Shaping a nanobody against a fish J domain

A phenylalanine lies along one helix of this target, offering its flat ring to a binder amid tyrosines and lysines. The target is a J domain-containing protein from ray-finned fishes (Actinopterygii), and the binder is a nanobody of 115 residues.

Target sequence: MVSEPLYKSKTGYYEILDVVPGATQAQIKTAYYKQSFIYHPDRNAGSDAATVRFSEINEAYTVLGNKALRRKYDRGCG

Starting nanobody: QVQLVESGGGLVQAGGSLRLSCAASGFEDEIGYMYWYRQAPGKEREWVAAISDDERDIEYADSVKGRFTISRDNAKNTVYLQMNSLKPEDTAVYYCYVHDLKDYWGQGTQVTVSA

All structures and outcomes here come from computation, and none has been measured at the bench. Residues are numbered sequentially along each chain, without an antibody numbering scheme.

That phenylalanine is the target's F37. The site is largely helical, running from K29 to R43 and taking in F54, N58, Y61 and T62, with H40 in a loop. The nanobody meets it with its three variable loops, CDR1 to CDR3, and some framework. Every substitution is in the binder, and each trial is built on and compared with the best design so far.

Problem 1. What happens with E28T in CDR1 and H99F in CDR3?

Solution. Predicted binding is much weaker. The binder's E28 has no lasting contact, whereas its H99 hydrogen-bonds to the target's Y32 and N58 and rests against F54. Phenylalanine keeps a ring but cannot make those bonds. That is a plausible cause, though two residues change and the variant cannot be placed reliably on the target.

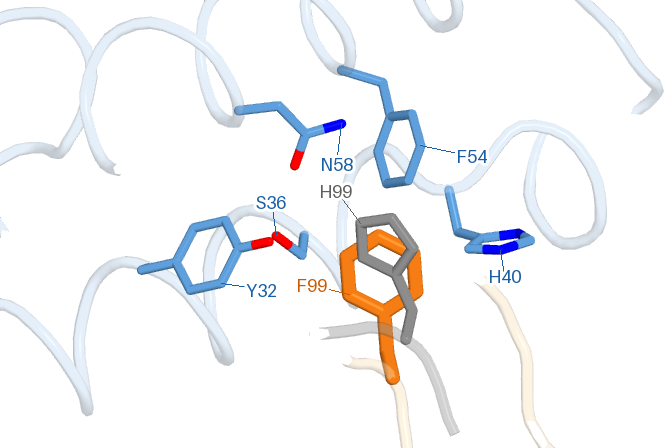
H99F is shown with the target's Y32, H40, F54 and N58, with the old side chain in gray, the new one in orange and target residues in blue. Here and below, any dashes link polar atoms that lie close in one sampled model; some don't hold up in repeat predictions, and the text doesn't count them.

Problem 2. How do D29Y and Y33H, both in CDR1, fare together?

Solution. They bring a large predicted loss. The binder's D29 forms a salt bridge with the target's K29, and the binder's Y33 lies against the target's Y33, K34 and F37. The pair removes a charge and shrinks a ring, but the modelled complex is too uncertain to show which matters.

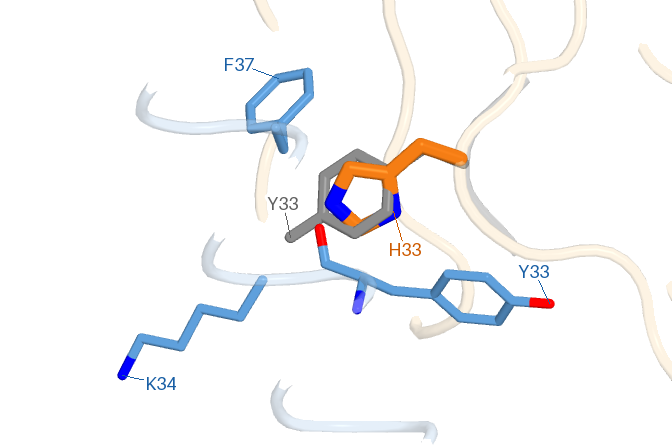
Y33H is shown with the target's Y33, K34 and F37.

Problem 3. What follows from Y33N in CDR1 with D53W in CDR2?

Solution. Predicted binding is stronger, and both substitutions are carried forward. The binder's N33 keeps the tyrosine's contact with the target's F37 and adds hydrogen bonds to S36 and the backbone of the target's Y33. Where the binder's D53 had no steady partner, tryptophan spreads over the target's T30, Y33 and K34. These additions appear to outweigh a lost salt bridge between the binder's D57 and the target's K34, though the credit cannot be divided here.

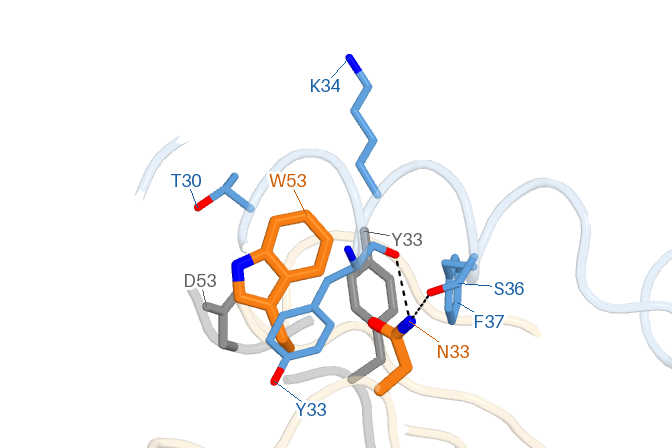
Y33N and D53W are shown with the target's T30, Y33, K34, S36 and F37.

Problem 4. What do D100H and L101N do to CDR3?

Solution. The pair is predicted to diminish binding greatly. The binder's D100 hydrogen-bonds to the target's Y33, while its L101 lies against the target's N58 and Y61 and bonds to Y32 through its backbone. Polar asparagine may be a poor stand-in for leucine beside an aromatic ring, but no dependable structure emerges to check this.

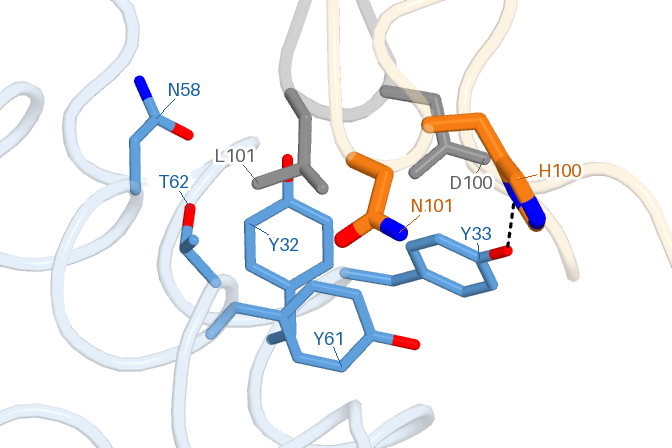
L101N and D100H are shown with the target's Y32, Y33, N58, Y61 and T62.

Problem 5. Suppose E59Q in CDR2 accompanies L101Y in CDR3. What then?

Solution. The predicted loss is large. The binder's Q59 stays beside the target's R43 and touches F37, but lacks the charge for glutamate's salt bridge to R43. The binder's Y101 meets the target's Y61 and T62, giving up N58 and the backbone bond to Y32. Either change could be costly.

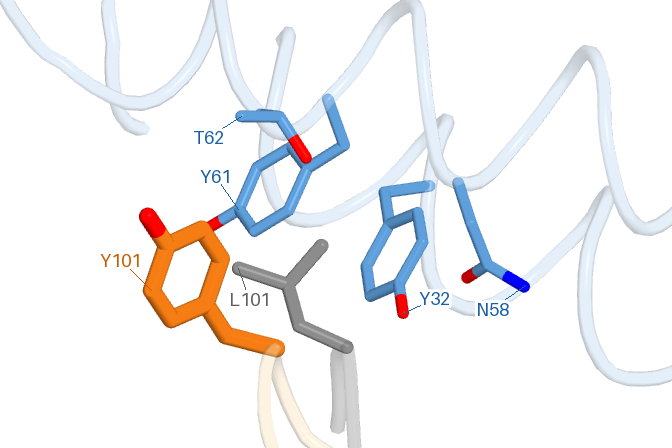
L101Y is shown with the target's Y32, N58, Y61 and T62.

Problem 6. What does D100T do on its own?

Solution. Predicted binding is far weaker. Aspartate's hydrogen bond to the target's Y33 gives way to a bond from the threonine backbone to the target's Y32. The binder's L101 loses its own bond to Y32, and the binder's Y97 parts from the target's H40. One small change seems to shift much of CDR3.

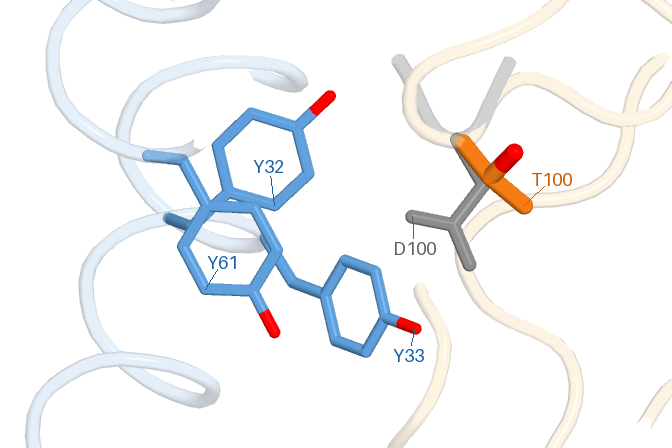
D100T is shown with the target's Y32, Y33 and Y61.

Problem 7. How does S52M in CDR2 affect the complex?

Solution. It is predicted to diminish binding. Serine touches the target's F37, and the longer methionine reaches K34 as well. However, the binder's W53 loses K34, and its D29 fits less closely against the target's K29. Methionine may simply be taking room from its neighbour.

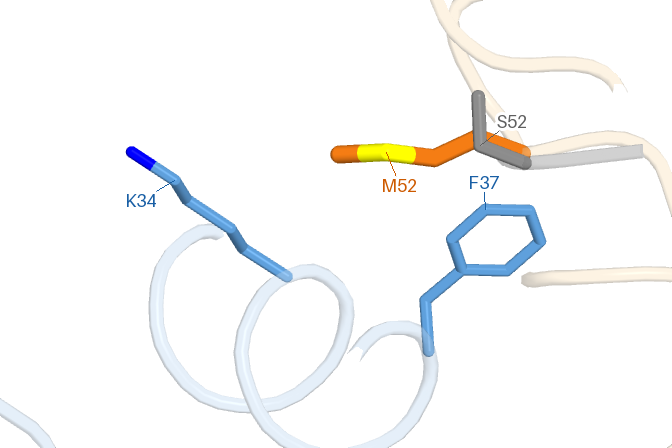
S52M is shown with the target's K34 and F37.

Problem 8. What comes of N33V in CDR1 with D57S in CDR2?

Solution. A large predicted loss follows. Valine still meets the target's F37, but its hydrocarbon side chain cannot replace asparagine's hydrogen bonds to S36 and the backbone of the target's Y33. The binder's S57 drops aspartate's contact with F37. Other binder residues move onto that ring, apparently without making up the difference.

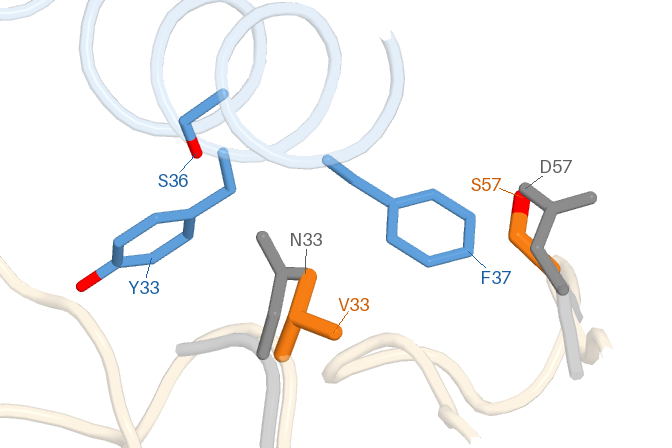
N33V and D57S are shown with the target's Y33, S36 and F37.

Problem 9. What if G32Y in CDR1 is paired with L101G in CDR3?

Solution. Predicted binding falls sharply. The binder's G32 only grazes the target's Y33, and tyrosine adds considerable bulk there. Glycine at 101 removes the side chain that meets the target's N58 and Y61. With no trustworthy placement for this variant, crowding and lost contact both remain guesses.

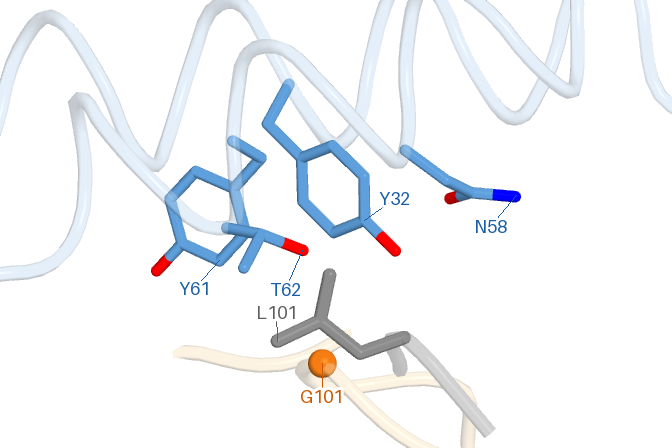
L101G is shown with the target's Y32, N58, Y61 and T62.

Problem 10. How does the binder respond to D29Y in CDR1 with H99D in CDR3?

Solution. Its predicted binding is much weaker. Tyrosine gives up the salt bridge to the target's K29 and merely brushes that residue and the target's Y33. Aspartate at 99 loses histidine's bond to the target's N58 and scarcely reaches F54, while the binder's Y97 leaves the target's H40. Both loops seem to loosen.

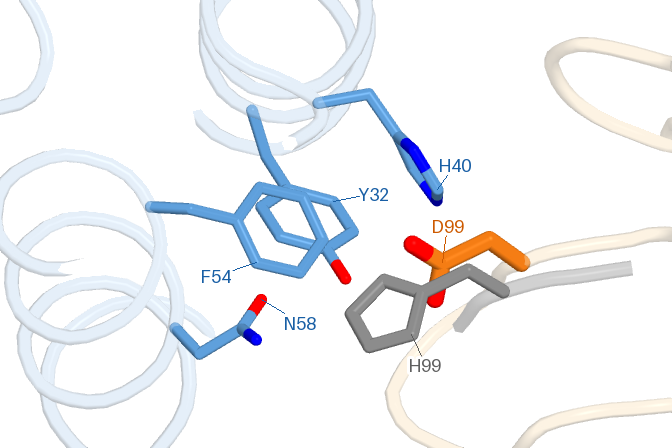
H99D is shown with the target's Y32, H40, F54 and N58.

Problem 11. What is the effect of H99E alone?

Solution. The result is a predicted loss. Glutamate reaches the target's F54 and hydrogen-bonds to Y32, but it misses N58, and the binder's Y97 again loses the target's H40. This single change suggests that hydrogen-bonding ability is not enough at 99, and that histidine's shape helps seat the loop.

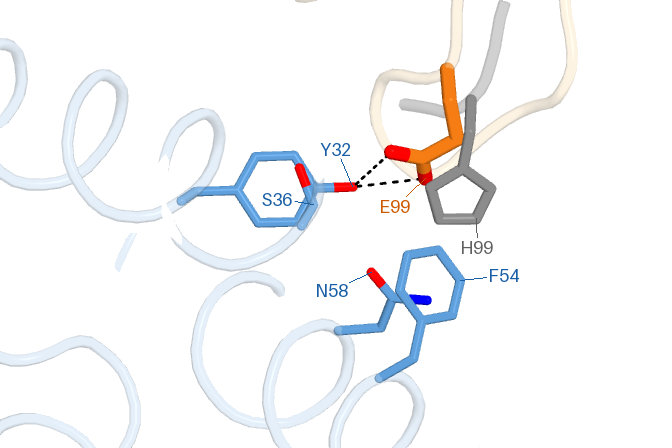
H99E is shown with the target's Y32, S36, F54 and N58.

Problem 12. What does E30P do in CDR1?

Solution. It is predicted to boost binding and joins the best design so far. Glutamate hardly meets the target's K29 and Y33, whereas proline rests on K29 and bonds to Y33 through its backbone carbonyl. The backbones of the binder's E28 and D29 now bond to the target's K29, replacing D29's salt bridge. Proline restricts backbone rotation, so it may hold the loop in a shape that suits this helix.

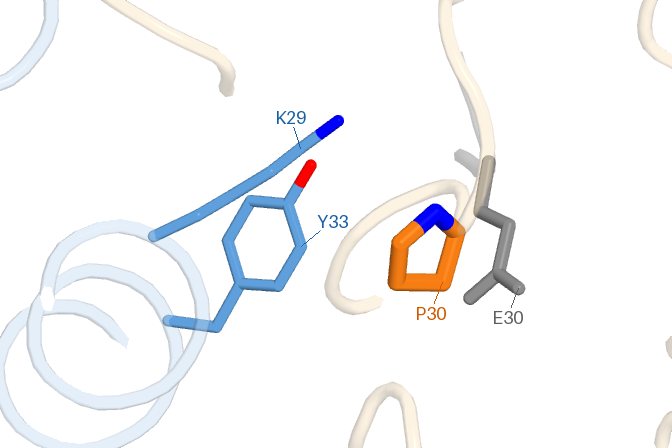
E30P is shown with the target's K29 and Y33.

Problem 13. How does CDR3 fare with H99W and L101W?

Solution. Predicted binding drops a long way. The binder's H99 and L101 together engage the target's Y32, F54, N58 and Y61. Two tryptophans may be too large for that space, although the modelled arrangement is too unsure to confirm it.

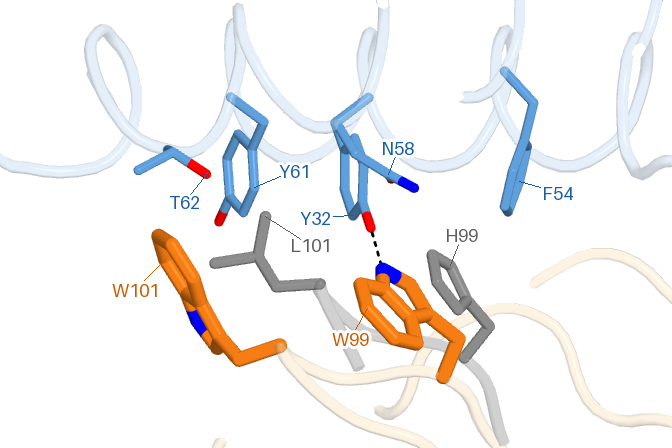
H99W and L101W are shown with the target's Y32, F54, N58, Y61 and T62.

Problem 14. What results from G32F in CDR1 with D100Y in CDR3?

Solution. There is a large predicted loss. Locally, things look promising: the binder's F32 meets the target's Y33 more fully than glycine does. Its Y100 lies against the target's Y32, Y33 and Y61, which aspartate only skims, and hydrogen-bonds to Y61. Yet the binder's E28, D29 and P30 lose their backbone bonds and close fit to the target's K29, though the salt bridge returns. The added bulk may displace CDR1.

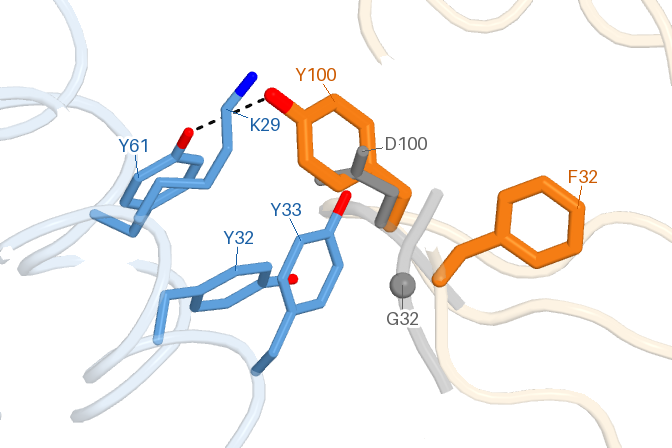
D100Y and G32F are shown with the target's K29, Y32, Y33 and Y61.

Problem 15. What about H99T with D100W, side by side in CDR3?

Solution. They are predicted to diminish binding greatly. Tryptophan covers the target's K29, Y32, Y33 and Y61, but threonine loses histidine's bonds to the target's Y32 and N58 and hardly reaches F54. The bonds from the binder's E28 and Y97 to the target's K29 and H40 also go. Broader coverage evidently does not offset these losses.

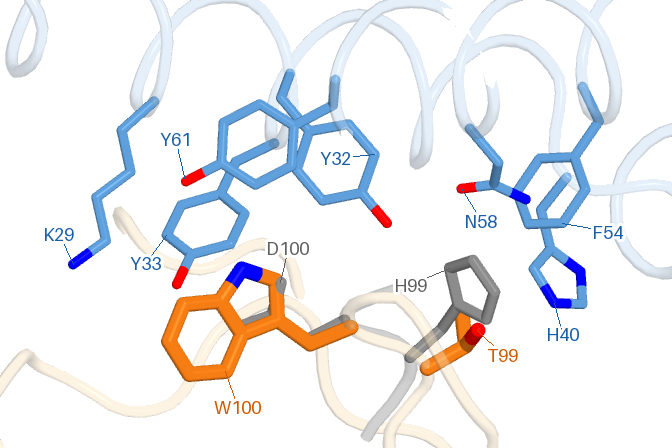
D100W and H99T are shown with the target's K29, Y32, Y33, H40, F54, N58 and Y61.

Problem 16. Where do N33L in CDR1 and S52Y in CDR2 lead?

Solution. Predicted binding is far weaker. Both new side chains lie against the target's Y33 and F37, and the tyrosine also reaches K34. But asparagine's hydrogen bonds are gone, as is CDR1's backbone hold on the target's K29. As with valine at 33 and methionine at 52, more hydrocarbon near F37 seems a poor trade.

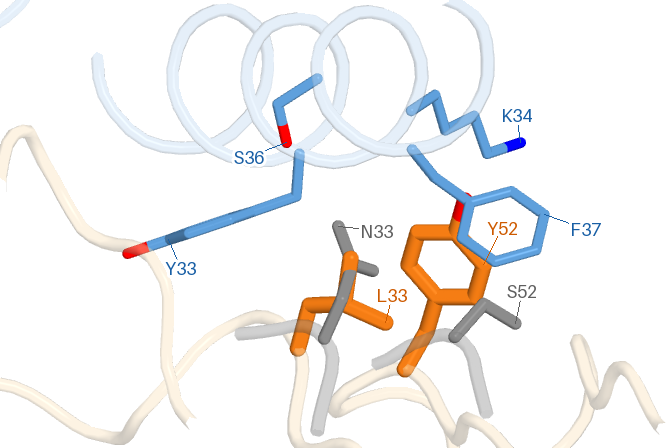
N33L and S52Y are shown with the target's Y33, K34, S36 and F37.

Problem 17. What happens when G32P in CDR1 accompanies D100Y in CDR3?

Solution. The pair gives a predicted gain, and both are kept. The binder's Y100 again sits among the target's Y32, Y33 and Y61 and bonds to Y61. The binder's P32 and P30 settle against the target's Y33, and the backbone bonds to K29 survive, although the binder's N33 loses its bond to the target's S36. This design differs from trial 14 only at position 32, so proline is favored over phenylalanine there, perhaps because it is compact and rigid. The tyrosine's own share is not isolated.

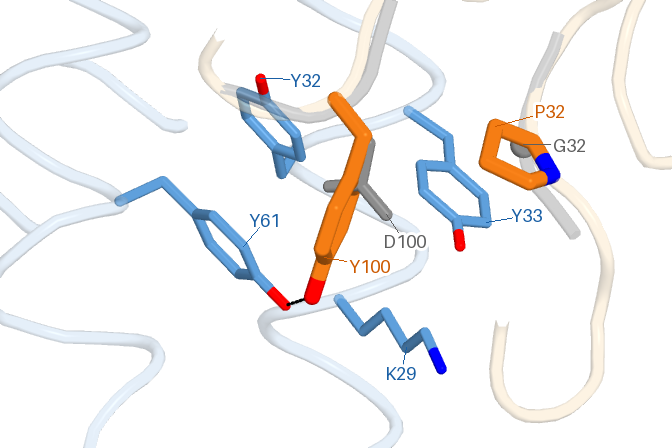
D100Y and G32P are shown with the target's K29, Y32, Y33 and Y61.

Problem 18. What is the outcome of P32S in CDR1 with H99K in CDR3?

Solution. The predicted loss is large. Serine still touches the target's Y33, but the binder's P30 leaves that ring and its E28 loses the bond to the target's K29. Lysine keeps histidine's contact with the target's F54 but not with N58. Both substitutions replace a ring with something more flexible, and either could be responsible.

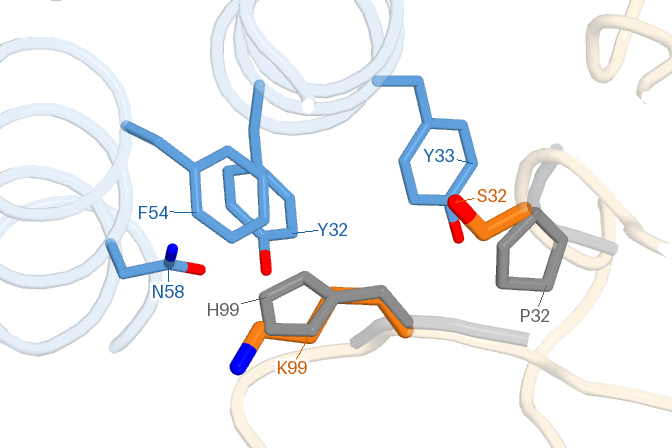
H99K and P32S are shown with the target's Y32, Y33, F54 and N58.

Problem 19. What does W53D, a return to the starting residue in CDR2, do?

Solution. Predicted binding is weaker. Aspartate touches only the target's Y33, whereas tryptophan also covers T30 and K34. This lone change shows that the tryptophan contributes in the model, probably because its broad ring covers helix surface that a short, charged side chain cannot.

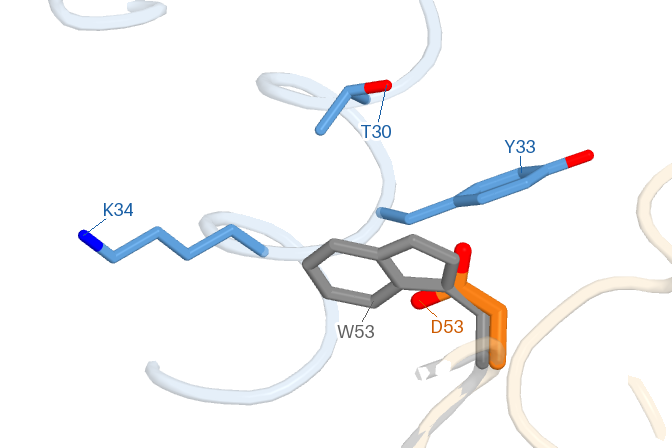
W53D is shown with the target's T30, Y33 and K34.

The best design overall is that of trial 17, carrying E30P, G32P, Y33N, D53W and D100Y. Its interface is modelled with confidence, and its predicted binding is far stronger than at the start.

Final nanobody: QVQLVESGGGLVQAGGSLRLSCAASGFEDPIPNMYWYRQAPGKEREWVAAISWDERDIEYADSVKGRFTISRDNAKNTVYLQMNSLKPEDTAVYYCYVHYLKDYWGQGTQVTVSA

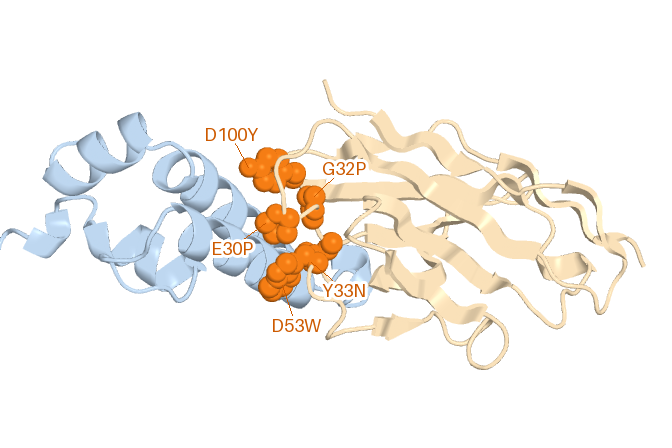
The whole final complex is shown with the target in pale blue, the binder in pale orange and the side chains that differ from the start as orange spheres.

What does this target want from a binder? The predictions favor surrounding the target's Y33 with prolines at binder positions 30 and 32, tryptophan at 53 and tyrosine at 100, while the CDR1 backbone bonds to the target's K29. Near the target's F37, they favor a hydrogen-bonding asparagine at 33 and a small serine at 52.

In CDR3 they favor histidine at 99, against the target's F54 and N58, and leucine at 101, against Y61. Every design replacing either fares worse, though most carry a second change. The binder's Y37, E59 and Y97 supply polar links to the target's D42, R43 and H40, respectively, but none is tested alone.

The predictions disfavor large aromatics at binder position 32, extra bulk at 52, hydrocarbon side chains at 33 and threonine at 100. Above all, they warn against gaining local contact at the cost of CDR1's hold on the target's K29 or CDR3's hold on H40 and N58.